Engineer: The target is a methyltransferase type 11 domain-containing protein from Planctomycetota.

Target sequence: MISKSKIIKMSGYSKPEGETLYYLHKICLDELRKCEKGKLLEISPGQLRFWRQIKELNKFELYGCDIECNDDSIKYCNLNTDDLPYDNALFDDVVCCEVIEHIHNPWKLIAEMKRVLKPGGKLIISTPNISKMYDRIFYLFKGFFPGFQYERYNHAMQHINPINIKEMLLLLNENGFVINDIKYGSSPY

Starting minibinder: GPPPSGDVLFIVATLRRPRRRARRGGSDEDEELEELEELIEQLARALARAIREAGWDSERARLLAEVLREVEEELARVRRRRRR

The two are predicted to dock like this:
């Protein structure tokens, strides 16, 4: 039986932390190293942790959109109400890591990323995997997935869209994306 | 403790280039179905690859196999429409 306090701790995370974040960034960076030089958009760079690692590649003209504009190359954008503040077919690549589960309309976000990408451009996207056995058992007993519960005043941004792999792949397909690779982020824990 | 880390789904995808061949007086539906079939075939191949890569993790392999089966059913539906 999972205790109430253990469940609360497990559900309090809205973004990867520590070593998990490093492993996710490593996977993304490895993919970016394969890309040609060009214009790259990072969706919601936040505190610029991944942003700075991308800059260290010294490869991309880096752009961003966020409700917090912590760099001159980041334009304001509320992903729930606004279109991406960029022209059609501007970017060679788009990175959208750990964002789409926070968005009211993930369909719109995928369509907007399609719009700003050049034909042949690459999308790198990640979201929590809700289909593993632990999450299924958790859901059976609690009625919601780990990390996708009602938040109180003092909690971080809530995960509001648990998106399973089938839905993610179908959304991408319907928007004209060819799926090149499917991977899982792992932790040394 | 923190939620299970390392259970983040990561997808690399490429926006399809428009086809360059123009059809004069033909049906755009036939061209759309061909493109749809190719897209679904590529997805099935990516899933098959991911299943092989998940070999030591039977839970992931079973999940991906379930998704692959549904993708193959959709492929069959598209193929039937193309043969009408």
């Amino acid at each position: 039986m999972i205790s109430k306090s253990k469940i609360i701790k497990m559900s309090g995370y809205s973004k990867p932390e520590g070593e998990t974040l490093y492993y996710l960034h490593k996977i993304c960076l490895d993919e970016l190293r394969k890309c040609e030089k060009g214009k790259l958009l990072e969706i919601s760079p936040g505190q610029l942790r991944f942003w700075r690692q991308i800059k260290e590649l010294n490869k991309f003209e880096l752009y961003g959109c966020d409700i917090e504009c912590n760099d001159d190359s980041i334009k304001y954008c509320n992903l729930n109400t606004d279109d991406l503040p960029y022209d059609n077919a501007l970017f060679d690549d788009v990175v959208c890591c750990e964002v789409i589960e926070h968005i009211h309309n993930p369909w719109k976000l995928i369509a907007e990323m399609k719009r700003v990408l050049k034909p042949g451009g690459k999308l790198i996207i990640s979201t929590p995997n809700i289909s593993k056995m632990y999450d299924r058992i958790f859901y059976l007993f609690k009625g919601f997935f780990p990390g996708f519960q009602y938040e109180r005043y003092n909690h971080a941004m809530q995960h509001i869209n648990p998106i399973n792999i089938k839905e993610m792949l179908l959304l991408l397909n319907e928007n004209g994306f060819v799926i090149n690779d499917i991977k899982y982020g792992s932790s040394p824990y | 403790g923190p939620p299970p880390s390392g259970d983040v789904l990561f997808i690399v995808a490429t926006l399809r280039r428009p086809r360059r061949r123009a059809r004069r007086g033909g049906s755009d539906e036939d061209e759309e179905l061909e493109e749809l079939e190719e897209l679904i075939e590529q997805l099935a191949r990516a899933l098959a690859r991911a299943i092989r890569e998940a070999g030591w993790d039977s839970e992931r392999a079973r999940l991906l196999a379930e998704v692959l089966r549904e993708v193959e059913e959709e492929l069959a539906r598209v193929r039937r429409r193309r043969r009408r």

Analyst: All structures and effects here are computed, so each verdict comes from a prediction rather than an assay.

Engineer: Does L64V in the binder's second helix hurt or help binding?

Analyst: It is predicted to hurt. L64 rests against target Y184, and the variant has no reliable pose. The shorter valine may not reach that ring, and it also suits a helix less well.

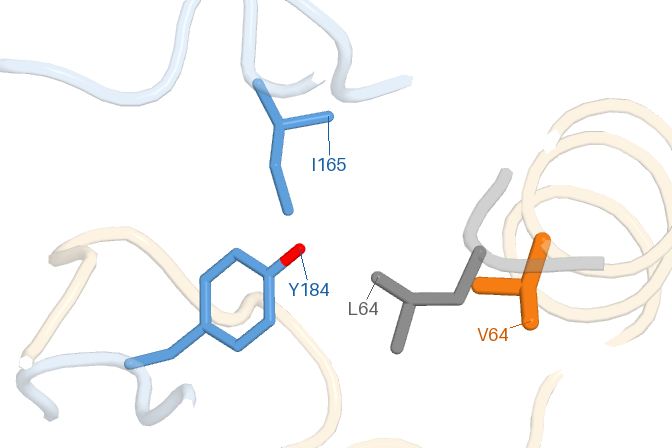
L64V laid onto the parent's pose near target I165 and Y184, with the old side chain gray, the new one orange and target residues blue. Dashes in these pictures mark polar contacts in a single prediction; the text goes by what most predictions agree on, which may be fewer bonds.

Engineer: Say we put I11A into the binder's strand. Gain, loss or no real change?

Analyst: A predicted loss. I11 pairs its backbone with target I125 and packs against M168, L172 and I179. With alanine the complex cannot be placed confidently, probably because a methyl group leaves that hydrophobic pocket underfilled.

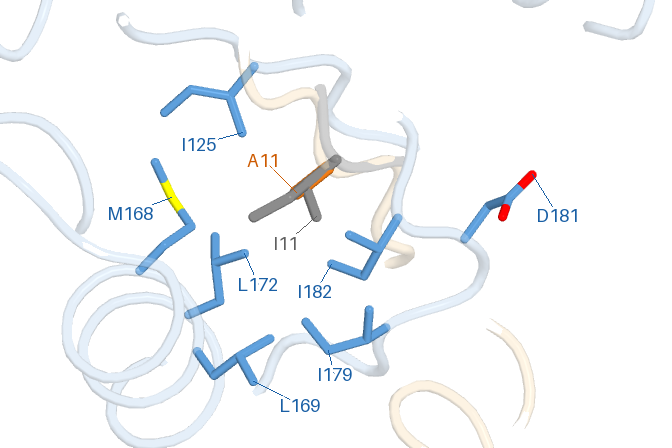
I11A among target I125, M168, L172 and I179.

Engineer: Does A13I leave affinity intact?

Analyst: No, predicted affinity drops. Binder A13 pairs with the backbone of target L123 and tucks against F177 and I179. No dependable pose emerges, which suggests too little room for isoleucine.

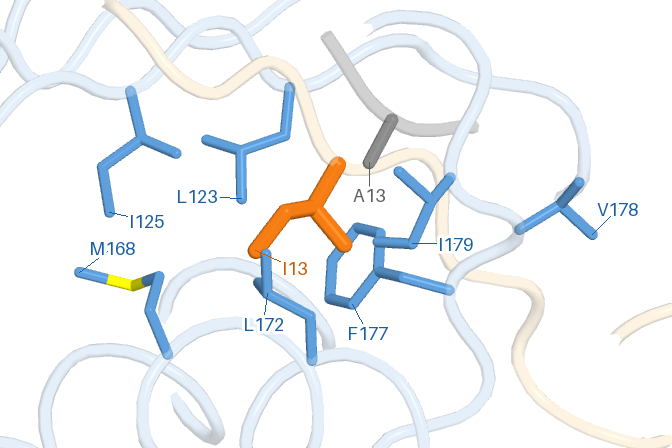
A13I laid onto the parent's pose near target L123, F177 and I179.

Engineer: What do F10R, A13D and T14D together do to affinity?

Analyst: They lower it in the prediction, and the pose becomes uncertain. Binder F10 lies against target L24, I27 and C28, A13 has hydrophobic neighbors too, and T14 hydrogen-bonds to target N180. Burying charges along this strand is probably costly, though no single mutation can be blamed.

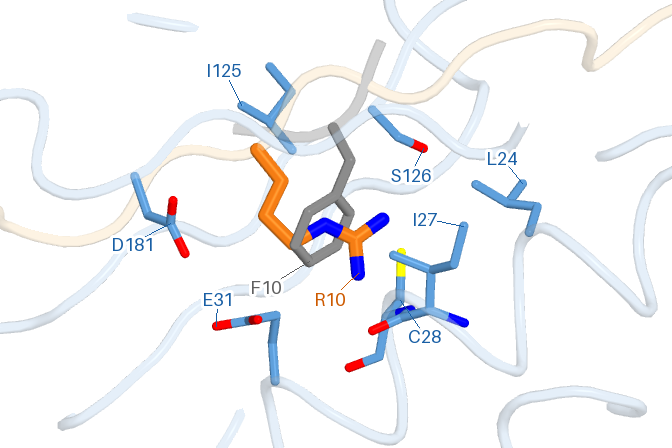
F10R near target L24, I27, C28 and E31.

Engineer: Might a variant with F10Y, P18G and L63F bind more poorly?

Analyst: Yes, poorer binding is expected, with no trustworthy pose. Tyrosine adds a hydroxyl at a largely nonpolar site, glycine removes the proline ring that meets target P119, and phenylalanine adds bulk where L63 meets target S131 and I165. Any of these could contribute.

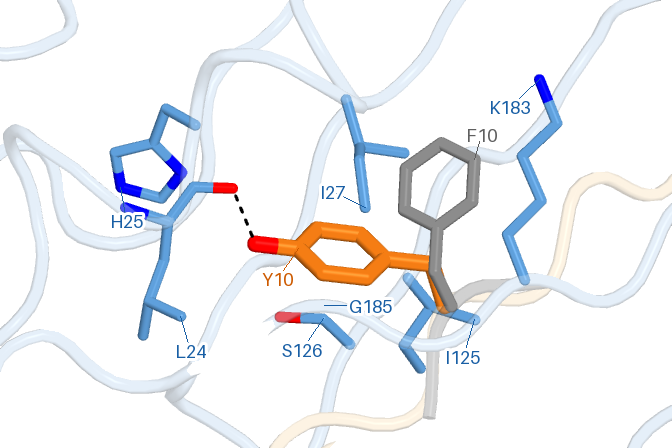
F10Y near target L24, I27, S126 and K183.

Engineer: How does E59Q change binding?

Analyst: It boosts predicted binding. In the second helix, E59 touches target K132 and M133 and hydrogen-bonds to the M133 backbone. The pose shifts, and neutral Q59 lies against target Y184 instead. Binder Q42 gains a hydrogen bond to the backbone of target I179, while L43 and A46 lose their packing there. The benefit may come from this overall reseating. This variant becomes the parent.

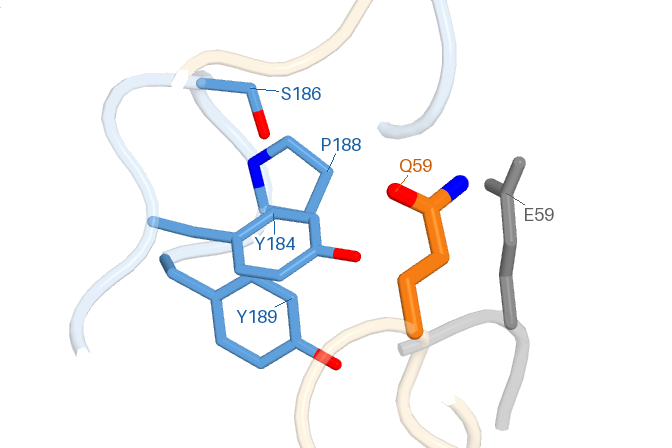
E59Q near target Y184 and S186, with the old binder laid onto the new pose.

Engineer: Does E35Q, in the first helix, help or hurt?

Analyst: It is predicted to help. Both residues make the same backbone hydrogen bond to target N173, so the contacts don't explain it. Removing a negative charge near target E174 is one possibility. The parent now carries E59Q and E35Q.

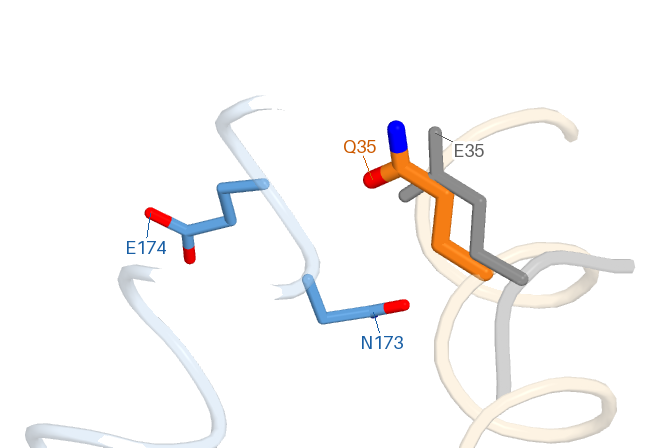
E35Q beside target N173 and E174.

Engineer: Say we introduce T14A. Gain, loss or little change?

Analyst: A large predicted loss. Alanine keeps the backbone pairing with target V178 but loses the hydrogen bonds to N180 and the packing on G120. Binder L15 and R17 also lose contact with target P119. Threonine's hydroxyl and strand-favoring shape probably secure this end of the strand.

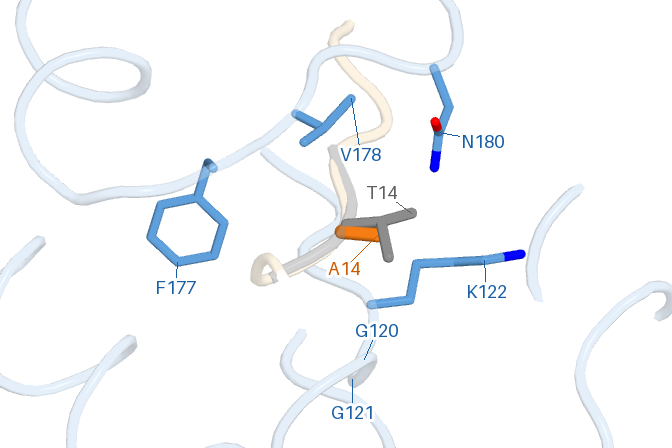
T14A near target G120, V178 and N180.

Engineer: Is affinity preserved with V12I?

Analyst: No, computed affinity falls. Isoleucine keeps valine's packing on target E31 and K122 and its backbone bonds to N180 and D181, and adds packing on D181. Those contacts offer no clear reason for the drop.

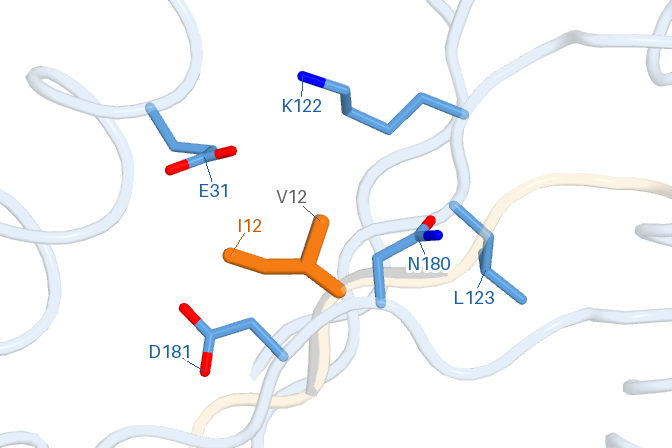
V12I among target E31, K122, N180 and D181.

Engineer: What does L39K do to affinity?

Analyst: It lowers predicted affinity sharply. In the first helix, L39 packs against target L170 and N173. Lysine trades that for a hydrogen bond to the N173 backbone, while binder Q35 and Q42 lose their bonds to target N173 and I179. A long, charged side chain may unsettle this helix, despite new contacts from the second one.

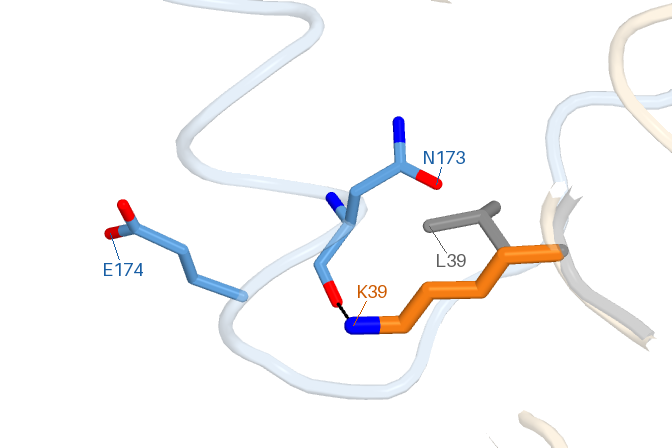
L39K near target N173 and E174, with the old binder laid onto the new pose.

Engineer: Might E74A bind more poorly?

Analyst: Yes, much poorer binding is expected. Binder E74 only grazes target K166, and alanine makes no lasting contact. Binder E70 gains a salt bridge to K166, but Q35 and L39 lose contacts with target N173 and L170. Weaker attraction to the lysine may matter, though so faint a contact hardly explains so large an effect.

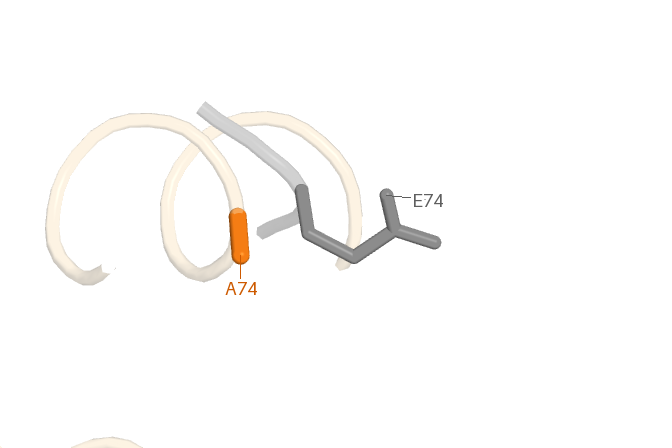
E74A with the old binder laid onto the new pose and no target residue close enough to draw.

Engineer: How does Q35F change binding?

Analyst: It erodes predicted binding severely. Phenylalanine packs against target L170 and N173, but the backbone hydrogen bond to N173 disappears. Binder L39 and Q42 lose packing on target N173 and V178, and binder R60 loses its salt bridge to D181. The ring may displace its neighbors.

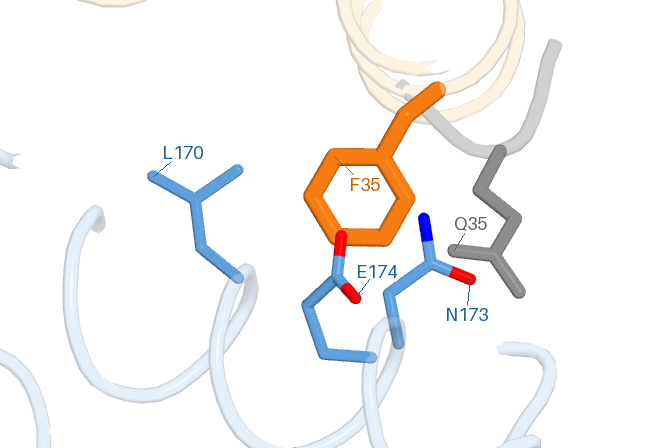
Q35F near target L170, N173 and E174.

Engineer: Does Q42I hurt or help?

Analyst: It is predicted to hurt badly. Binder Q42 packs on target V178 and hydrogen-bonds to the I179 backbone. Isoleucine instead lies along I179 through I182, and binder Q35 loses its bond to target N173. This edge of the target's strand seems to favor a polar partner over broader nonpolar contact.

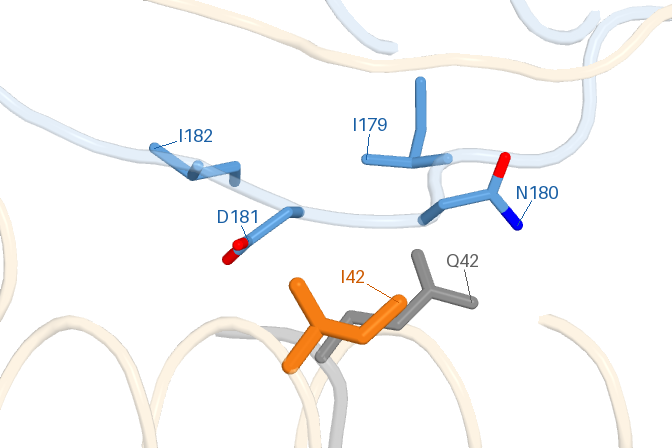
Q42I beside target I179 through I182, with the old binder laid onto the new pose.

Engineer: Say we make E70R. Gain, loss or neither?

Analyst: A large loss in the prediction. Both residues touch target K166 from the second helix, but arginine also brings its positive charge close to target R136. Repulsion from this basic patch is the likely cause.

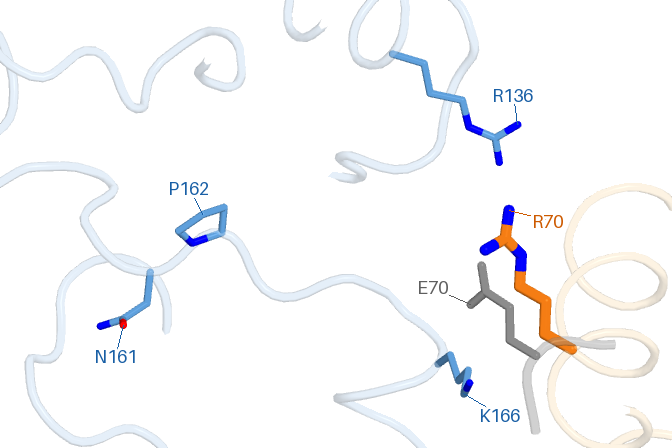
E70R near target R136 and K166.

Engineer: Do V8Y, I11F and R60K together leave affinity intact?

Analyst: No, predicted affinity drops steeply, and no convincing pose remains. Binder V8 fits against target L24 and E98, and I11 against L169, L172 and I179, so aromatic rings could crowd both sites. Lysine may also fail to reproduce R60's bonds to target D181 and the I182 backbone. Their effects cannot be separated.

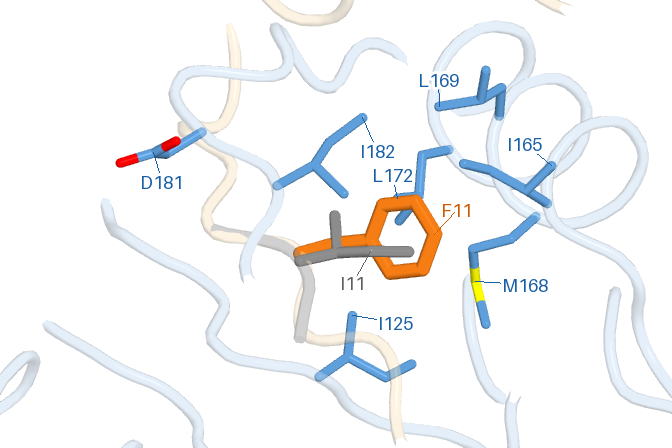
I11F among target I125, L169, L172 and I182.

Engineer: What do I11V, V12I and A46V do to affinity?

Analyst: They raise predicted affinity. Binder V11 keeps its pairing with target I125 and its packing on L169 and I179, giving up L172. I12 adds contact with target D181 and K183. In the first helix, V46 packs against target D181 and I182, which alanine only brushes. Since V12I alone is unfavorable, either the other mutations outweigh it or the side chains fit better together. All three pass into the parent.

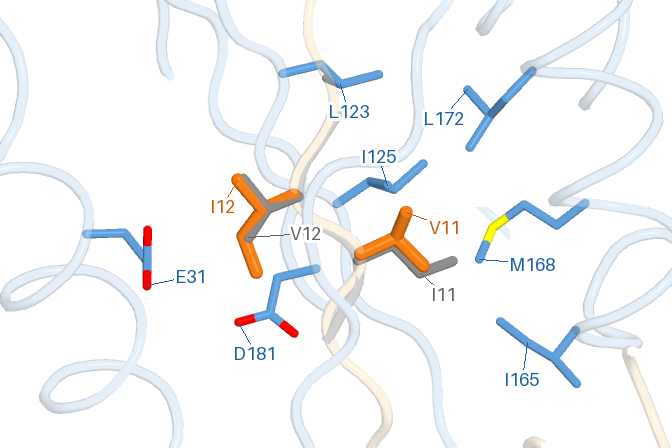
I11V and V12I near target E31, I125, L172 and D181.

Engineer: Might F10Y, R16L and V67F give poorer binding?

Analyst: Yes, that is the prediction. Binder Y10 hydrogen-bonds to the backbone of target L24 but loses packing on L24, C97 and I124. L16 keeps arginine's contacts with target G176 and V178, and F67 packs on target K166 and L169, which valine hardly reaches. Binder Q35 and R60 lose polar contacts. Both variants containing F10Y fare worse, which casts suspicion on the hydroxyl without isolating it.

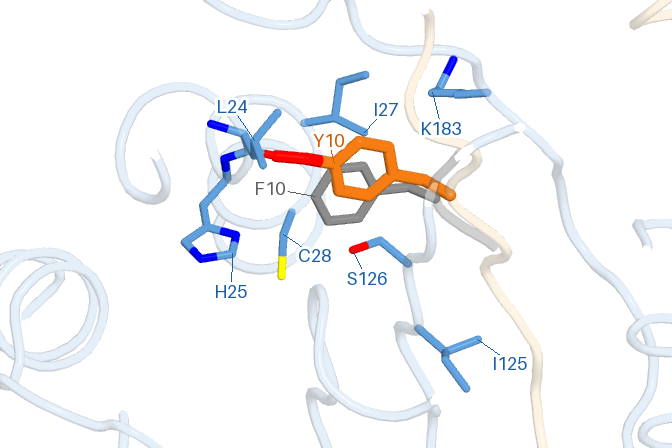
F10Y near target L24, I27, C28 and S126.

Engineer: How do L9V, R16L and L39Q change binding?

Analyst: They leave predicted binding about as it is. Binder V9 keeps leucine's contacts with target T127, I165 and Y184, and L16 keeps the backbone bond to target G176. Q39 exchanges packing on target N173 for hydrogen bonds to the N173 and F177 backbones, while binder Q35 and R60 lose polar contacts. Gains and losses may cancel, and the parent stays unchanged.

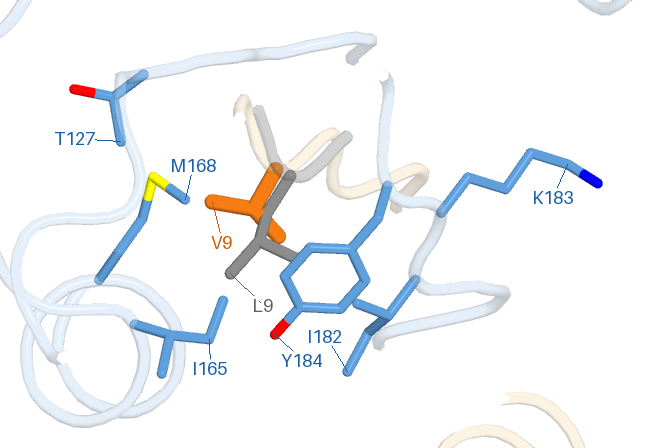
L9V near target T127, I165 and Y184.

Engineer: Which design is best overall?

Analyst: The one carrying I11V, V12I, E35Q, A46V and E59Q. It is predicted to bind far better than the start, with a confidently modelled interface.

Final sequence: GPPPSGDVLFVIATLRRPRRRARRGGSDEDEELEQLEELIEQLARVLARAIREAGWDSQRARLLAEVLREVEEELARVRRRRRR

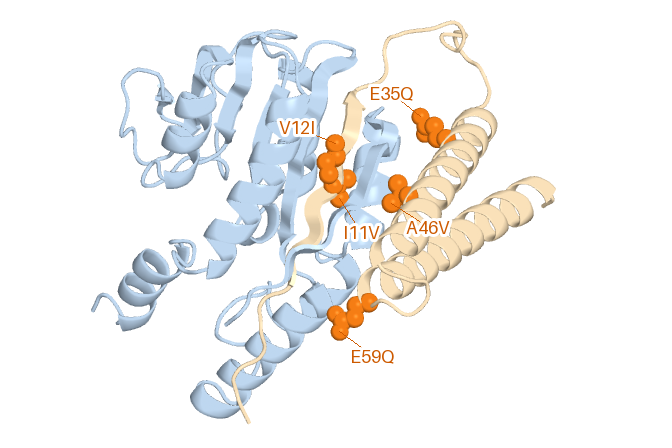
The final complex, with the target pale blue, the binder pale orange and side chains that differ from the start as orange spheres.

Engineer: What does this target want from a binder?

Analyst: The predictions favor a strand, binder residues 7 to 15, that pairs with target G120 to N129 on one side and V178 to G185 on the other. They favor phenylalanine at binder position 10, a branched aliphatic residue at 11, small alanine at 13, and threonine at 14 to bond with target N180. Isoleucine at 12 is favored only alongside V11 and V46.

In the binder's helices, they favor glutamine at 35, 42 and 59, leucine at 64, and glutamate at 70 and 74, near target K166. The best design also keeps R60 against target D181, and position 39 takes leucine or, in combination, glutamine.

They argue against too little bulk at 11 or 64, too much at 13 or 35, isoleucine at 42, and positive charge at 39 or 70. Charges or new aromatic rings at the strand's hydrophobic sites also look unfavorable, though that evidence comes only from combined mutations.